# Side-chain replacements in a minibinder against an SseB domain protein

The binder covered a surface of helices, loops and a short strand on its target, an SseB protein N-terminal domain-containing protein from Bacillaceae. The starting design, an 89-residue minibinder, met this surface mainly through two strands, a loop and its C-terminal helix.

Target sequence: MSTPFNTLEKALIDAMSSNEKVAGFYDVLKDSSVWLVQKQGLQKNSPFSLDHVHIMEKKQKKLLPVFSSEFPIRKMFQKNTAVQVPFRELLQMLDDQTGIILNPDTPLSKLLIPQELGMMKSGQNYFK

Starting binder: MIKIFTDDEKKEVKVIYGGEEFVVNPNQELDIVIDEKLSDEEIKKIEKELKKLPKPFYYHFQRLGENKFYLEIKPSPTREELLEFYAEQ

This is the structural model for those sequences.
């Protein structure tokens, strides 16, 4: 069966099937763009800002929901609420207390805790 | 000290850390930060136990600093779950 998994989704599936591929997922993620849920009422051409996106809070932890594709967002929210951001730019904008939850509430979900995000920002070798 | 026990017949993993017991099964995952200084020998022991995890479990064990580690254990998605994920697009 041929599936339409994109590059990021394929890397995640591979990492969830083999621990040896986990580092590869993080490398792919750093070079990927992800989709965010933008707060309603913003102008279409507004510069991206974290003040303009929805952030979840769970068990006193802030989690920014991001998605590997725009389709879940378009199904759940009004048109023009999905915004695509390069992951490296997103890393530079997050404070050190906010984690990321990729594809929340799906089989392809992945939690990225603030400490991991900090290591990705610094360029530290994640798996040596 | 962290301890990891597996039960392949039940498809279950038990983790004991900080006086607490965490159970991982197809419906329950684990993500914890371990605030503990671990020697190289202790780290190798933990990795050896993690490599024994039964299918379908995925793990990610990562040093975060001198006295800090991250451990994630969760079930990998089944083929059926992946197909259902795509059918909903």
């Amino acid at each position: 069966m041929s599936t339409p998994f994109n590059t990021l989704e394929k890397a995640l599936i591979d990492a969830m099937s083999s621990n040896e591929k986990v580092a590869g997922f993080y490398d792919v993620l750093k070079d990927s763009s992800v989709w965010l849920v933008q707060k309603q009422g913003l102008q279409k051409n507004s510069p991206f800002s974290l003040d303009h996106v929805h952030i979840m809070e769970k068990k006193q932890k802030k989690l920014l929901p991001v998605f590997s594709s725009e389709f879940p967002i378009r199904k759940m929210f009004q048109k023009n609420t999905a915004v695509q951001v390069p992951f490296r730019e997103l890393l530079q904008m997050l404070d050190d207390q906010t984690g990321i939850i990729l594809n929340p509430d799906t089989p392809l979900s992945k939690l990225l805790i603030p400490q991991e995000l900090g290591m990705m920002k610094s360029g530290q070798n994640y798996f040596k | 000290m962290i301890k990891i026990f597996t039960d392949d017949e039940k498809k279950e993993v038990k983790v004991i850390y900080g006086g607490e017991e965490f159970v991982v099964n197809p419906n329950q995952e684990l993500d914890i930060v371990i605030d503990e200084k671990l020697s190289d020998e202790e780290i190798k022991k933990i990795e050896k136990e993690l490599k024994k995890l039964p299918k379908p479990f995925y793990y990610h064990f990562q040093r975060l600093g001198e006295n800090k580690f991250y451990l994630e254990i969760k079930p990998s998605p089944t083929r059926e779950e992946l197909l259902e994920f795509y059918a909903e697009q």

All structures and binding effects were predicted rather than measured, and may be mistaken. Each step altered the current lead, the best binder up to that point, and was compared with it.

## Step 1: H60N+E72Q

With H60N+E72Q in the binder, the complex was predicted to be less stable, and the pair was dropped. N60 still hydrogen-bonded to target Y26 but lost the ring's packing against target V22 and Y26. Neutral Q72 reduced a salt bridge with target K110 to a hydrogen bond. Either loss could have mattered.

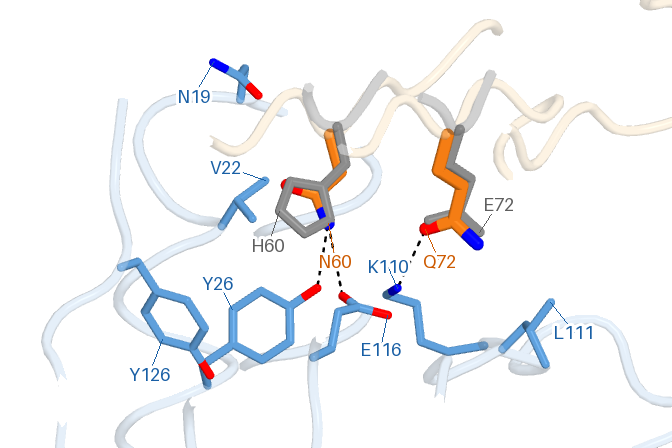
H60N+E72Q near target V22, Y26 and K110, with old side chains gray, new ones orange and target residues blue. The close-ups each come from a single predicted structure, whose polar contacts are dashed; a bond that most other predictions lack is treated as absent in the text.

## Step 2: E88N

Introduced into the binder, E88N improved predicted affinity and was carried forward. The loop glutamate had only grazed target K75, whereas N88 hydrogen-bonded to it through the backbone. Binder Q89 also reached target S69 and P72, suggesting a better-seated tail.

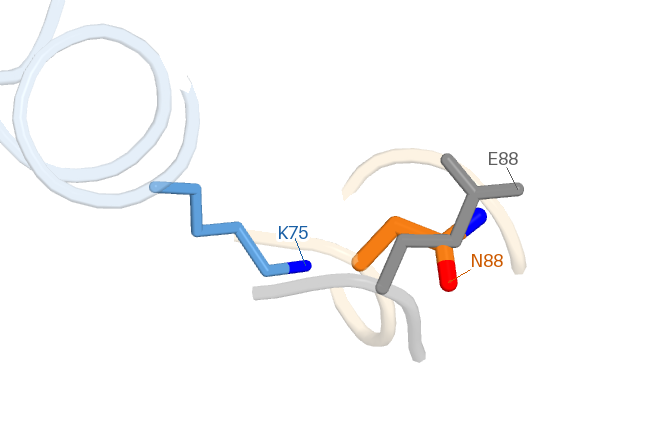
E88N beside target K75.

## Step 3: L82V

L82V registered as a predicted regression from the current lead. The helical leucine had touched target F5, I13 and L108, but valine reached only F5, probably being too short for this hydrophobic patch.

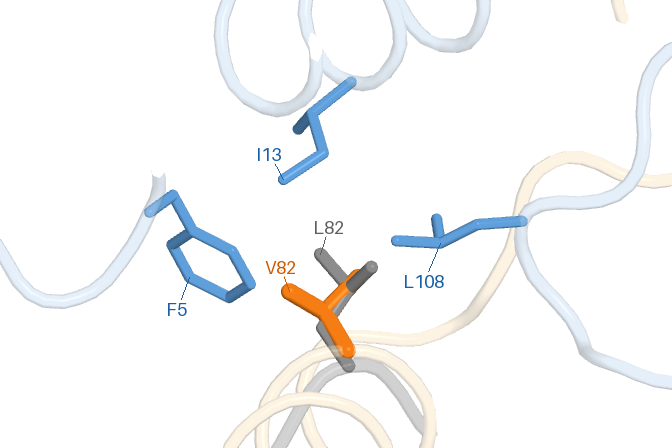
L82V with target F5, I13 and L108.

## Step 4: H60N

With H60N alone, the modelled complex was about as stable as before, and histidine stayed. Asparagine kept the contact with target V22 and the hydrogen bond to target Y26. This pointed to E72Q as the liability in step 1, although the lead had since changed.

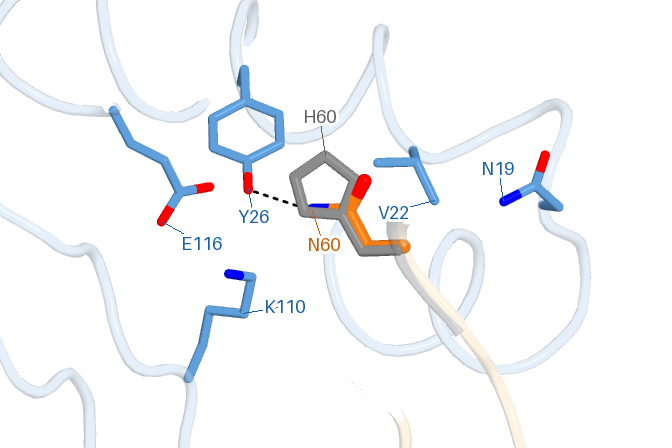
H60N near target V22 and Y26.

## Step 5: R63Y

R63Y roughly conserved predicted affinity and was not adopted. Arginine had rested against target Y126, while tyrosine merely brushed target M119, so the original contact seemed to contribute little.

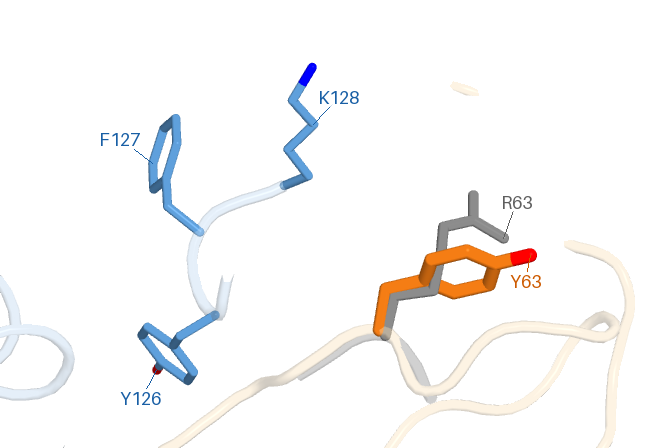
R63Y with target Y126, F127 and K128.

## Step 6: Q62M+Y70H+F85Y

Q62M+Y70H+F85Y brought essentially no change in computed binding, and the lead stood. M62 added contacts with target Y26 and E116, and H70 hydrogen-bonded to that glutamate. Y85 exchanged target F5 and N103 for P107, while binder H60 left target Y26 for A15 and K110. Gains and losses may have cancelled.

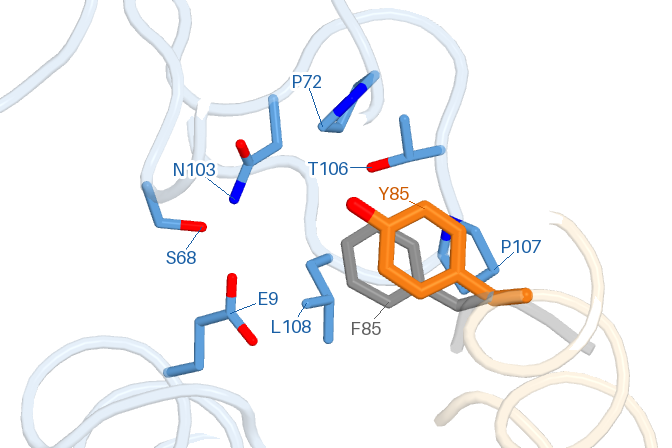
F85Y near target N103, T106, P107 and L108.

## Step 7: Y58L+P77V

Once the binder acquired Y58L+P77V, predicted stability fell. L58 spread along target M16 to N19, and V77 formed a backbone hydrogen bond with target M16 but left P107. Binder S76 lost its own bond to target M16, so the new contacts apparently failed to repay those displaced.

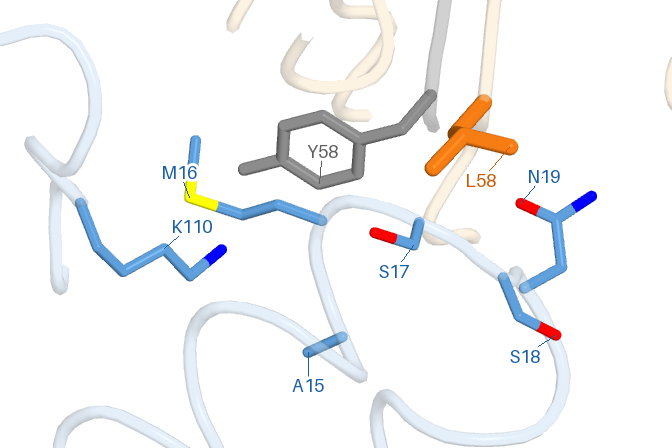
Y58L along target M16, S17, S18 and N19.

## Step 8: K74E

K74E severely compromised predicted affinity, and the variant could not be placed reliably on the target. Lysine had hydrogen-bonded to target S109, including its backbone. Glutamate cannot donate such bonds, which may account for part of the loss.

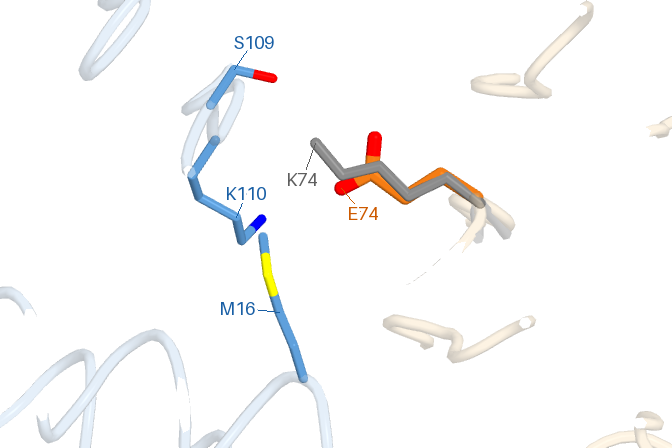
K74E laid onto the earlier design's pose, near target M16, S109 and K110.

## Step 9: L64F+F85R

L64F+F85R was a large predicted regression, leaving the binding geometry uncertain. L64 had lain against target I113, Q115 and M119, and F85 against target F5, N103, T106 and L108. Extra bulk at the first site or charge at the second could have disrupted this packing.

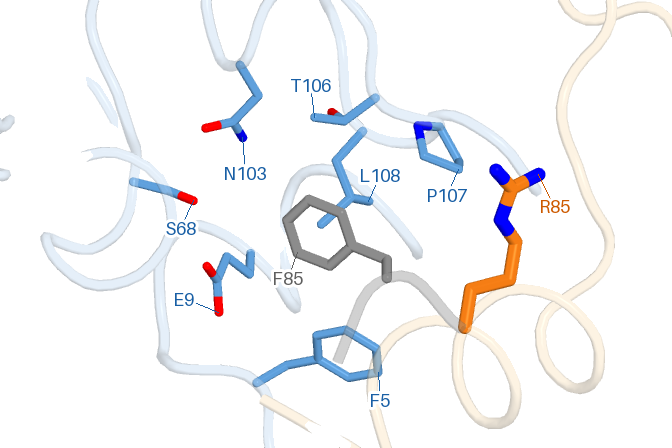
F85R with target F5, N103, T106 and L108.

## Step 10: Y70H+A87G

With Y70H+A87G, the complex was predicted to be more stable, and this design became the lead. H70 kept tyrosine's contacts with target I113 and E116, adding target L111 and a hydrogen bond to E116. G87 only skimmed target F71. Binder H60 again traded target Y26 for hydrogen bonds to K110 and the A15 backbone. Similar changes had brought no net gain in step 6, so neither replacement could be credited alone.

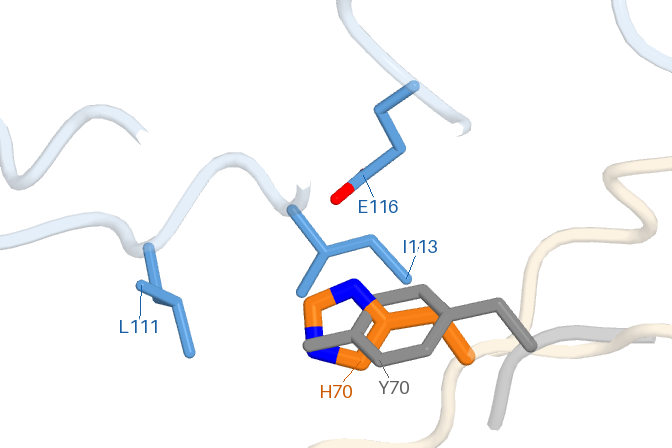
Y70H with target L111, I113 and E116.

## Step 11: Y59T+R63W+K74Q

Introduced together, Y59T+R63W+K74Q lowered predicted affinity. The smaller T59 loosened its contact with target N19, W63 left target F127, and Q74 retained only the bond to the backbone of target S109. Binder F61 and Q62 also lost hydrogen bonds to target N19, leaving several possible causes.

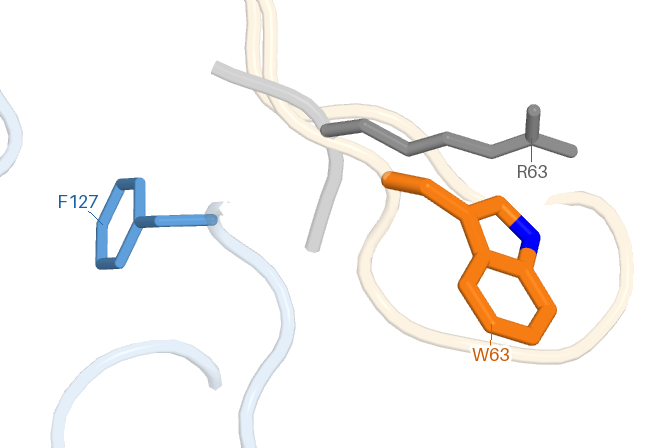
R63W beside target F127.

## Step 12: D31Y+E81W+Q89L

D31Y+E81W+Q89L fell behind the current lead in computed binding. Y31 settled against target L111 and W81 against target T106 and P107, while L89 lost target F71. The binder shifted, perhaps to accommodate the larger rings, and gave up hydrogen bonds to target A15 and N19.

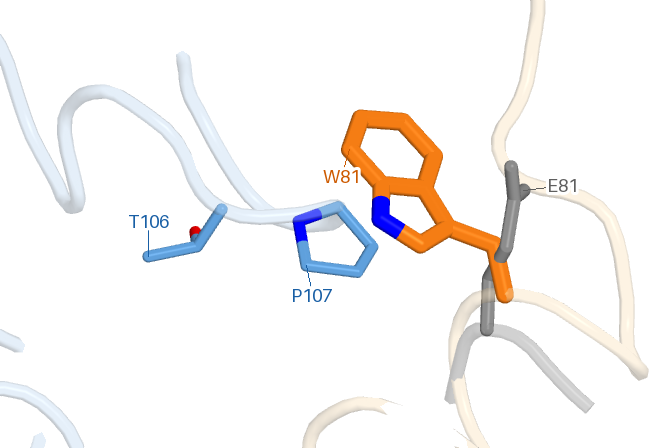
E81W with target T106 and P107.

## Step 13: K74R

With K74R, the modelled complex was far less stable, although arginine kept both the charge and the bonding to target S109. Those local contacts did not explain the result. Binder H60 lost target A15 and binder F61 lost target N19, suggesting that the bulkier group disturbed the neighbouring strand's fit.

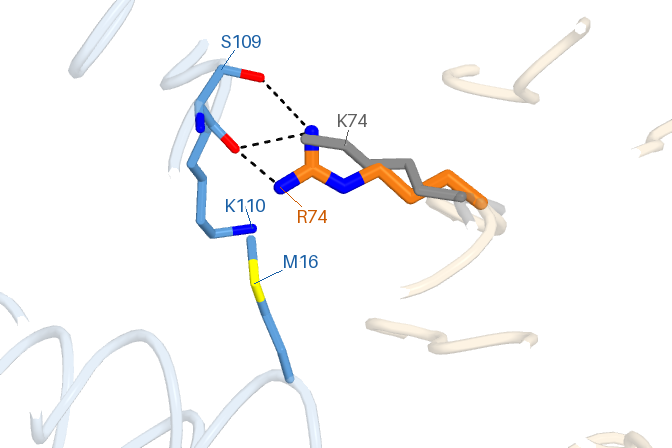
K74R near target M16, S109 and K110.

## Step 14: L83E

L83E weakened predicted affinity. The helical leucine had made no lasting target contact, and glutamate only approached target M1 and S2. The cost may have been indirect, since binder Q62 lost target N19 and V22.

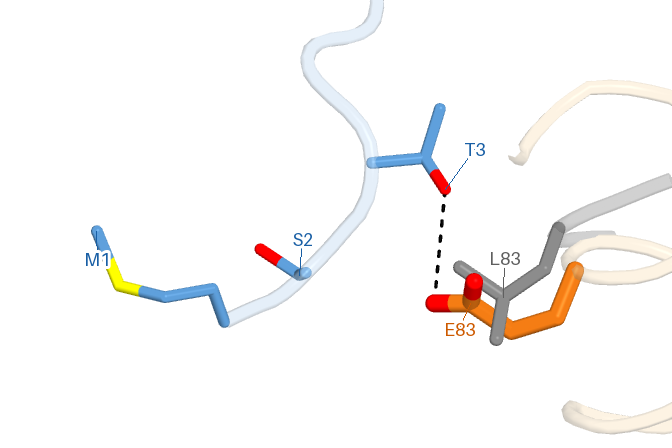
L83E near target M1, S2 and T3.

## Step 15: Q62I+E81S+L83E

Q62I+E81S+L83E was a predicted improvement on the current lead and replaced it. I62 gave up a hydrogen bond to target N19 but lay against target V22 and F127, nonpolar partners that suit isoleucine. S81 largely withdrew from target P107, and E83 made no persistent contact. Binder F85 left target L108 and gained F71 and a backbone hydrogen bond to K75. Because L83E alone had been unfavorable, the gain probably depended on one or both of its companions.

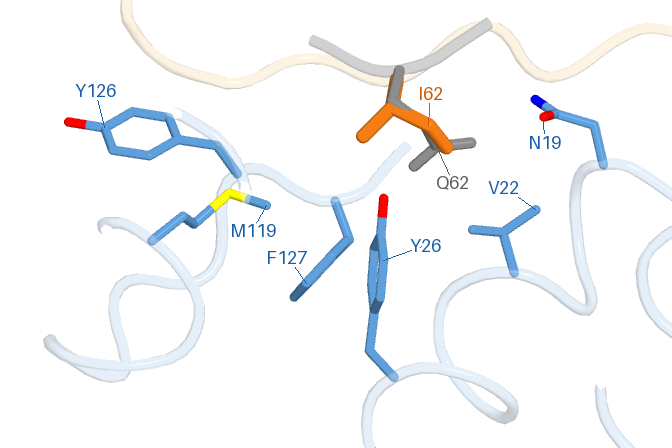
Q62I with target N19, V22 and F127.

## Step 16: N27D+I43V+H60N

When the binder acquired N27D+I43V+H60N, predicted stability dropped sharply. Binder positions 27 and 43 lay outside the interface. N60 hydrogen-bonded to target Y26 but lost histidine's bonds to target A15 and K110, which the lead had not yet formed in step 4.

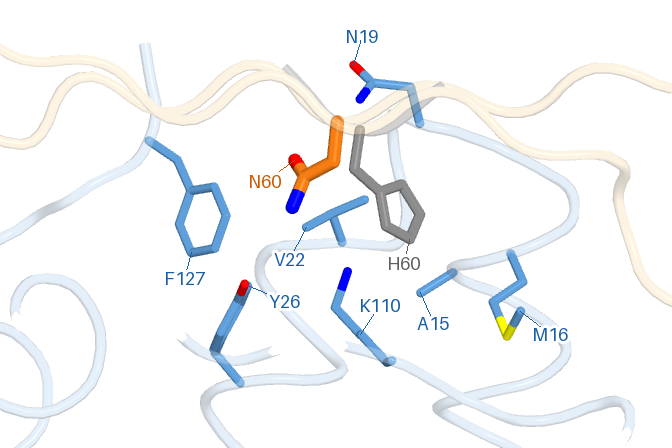
H60N among target A15, V22, Y26 and K110.

## Step 17: T6A+H60N

T6A+H60N greatly compromised predicted affinity. Binder position 6 had no regular target contact before or after. N60 held only target Y26, abandoning A15, V22 and K110, and binder I62 also lost target V22.

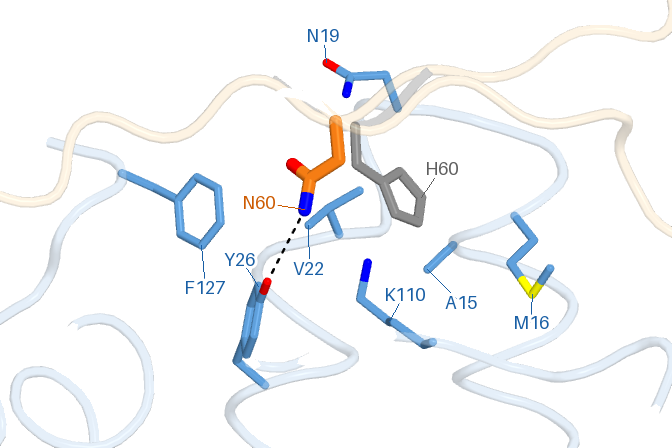
H60N with target A15, N19, Y26 and K110.

## Step 18: E20K+V23I+H60N

E20K+V23I+H60N registered as a large predicted regression. Binder positions 20 and 23 did not engage the target, and N60 again lost target A15 and K110. As the replacement common to steps 16 to 18, H60N was the likely cause, though it was never tested alone on this lead.

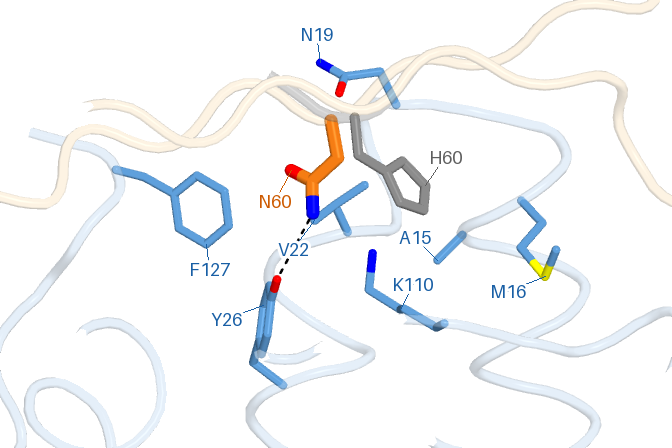
H60N near target A15, V22, Y26 and K110.

## Final design: Q62I+Y70H+E81S+L83E+A87G+E88N

The lead from step 15 was the best overall and was predicted to bind far better than the starting design, with a confidently modelled interface.

Final binder: MIKIFTDDEKKEVKVIYGGEEFVVNPNQELDIVIDEKLSDEEIKKIEKELKKLPKPFYYHFIRLGENKFHLEIKPSPTRESLEEFYGNQ

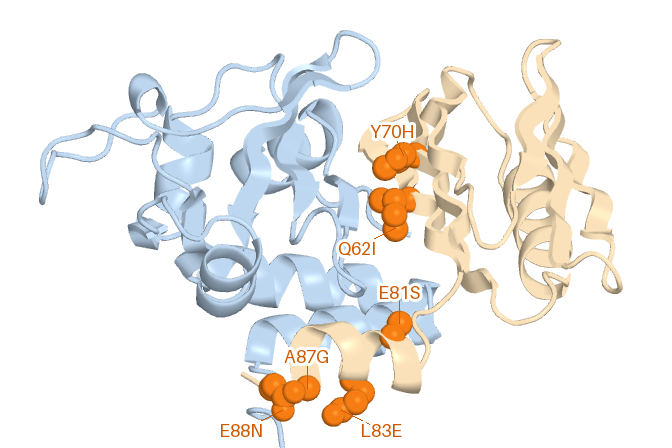
The final complex, with the target pale blue, the binder pale orange and side chains that differ from the start as orange spheres.

On the binder's strands, the predictions favored specific polar groups: lysine at 74 for target S109, histidine at 60 for target A15 and K110, and probably glutamate at 72 for that same K110. Histidine at 70, facing target E116, and isoleucine at 62, against target V22 and F127, were supported only in combinations. In the helix and tail, they favored leucine at 82 for target F5 and L108, and asparagine over glutamate at 88. Binder L64 and F85 supplied broad nonpolar packing, around target I113 and M119 and around target F71 and P107, respectively.

The predictions argued against replacing binder K74, even with arginine, shortening L82, introducing L83E alone, or combining L64F with F85R. They also disfavored designs that replaced H60 once it had engaged target A15 and K110, a sign that a replacement tolerated in one lead may be costly in a later one.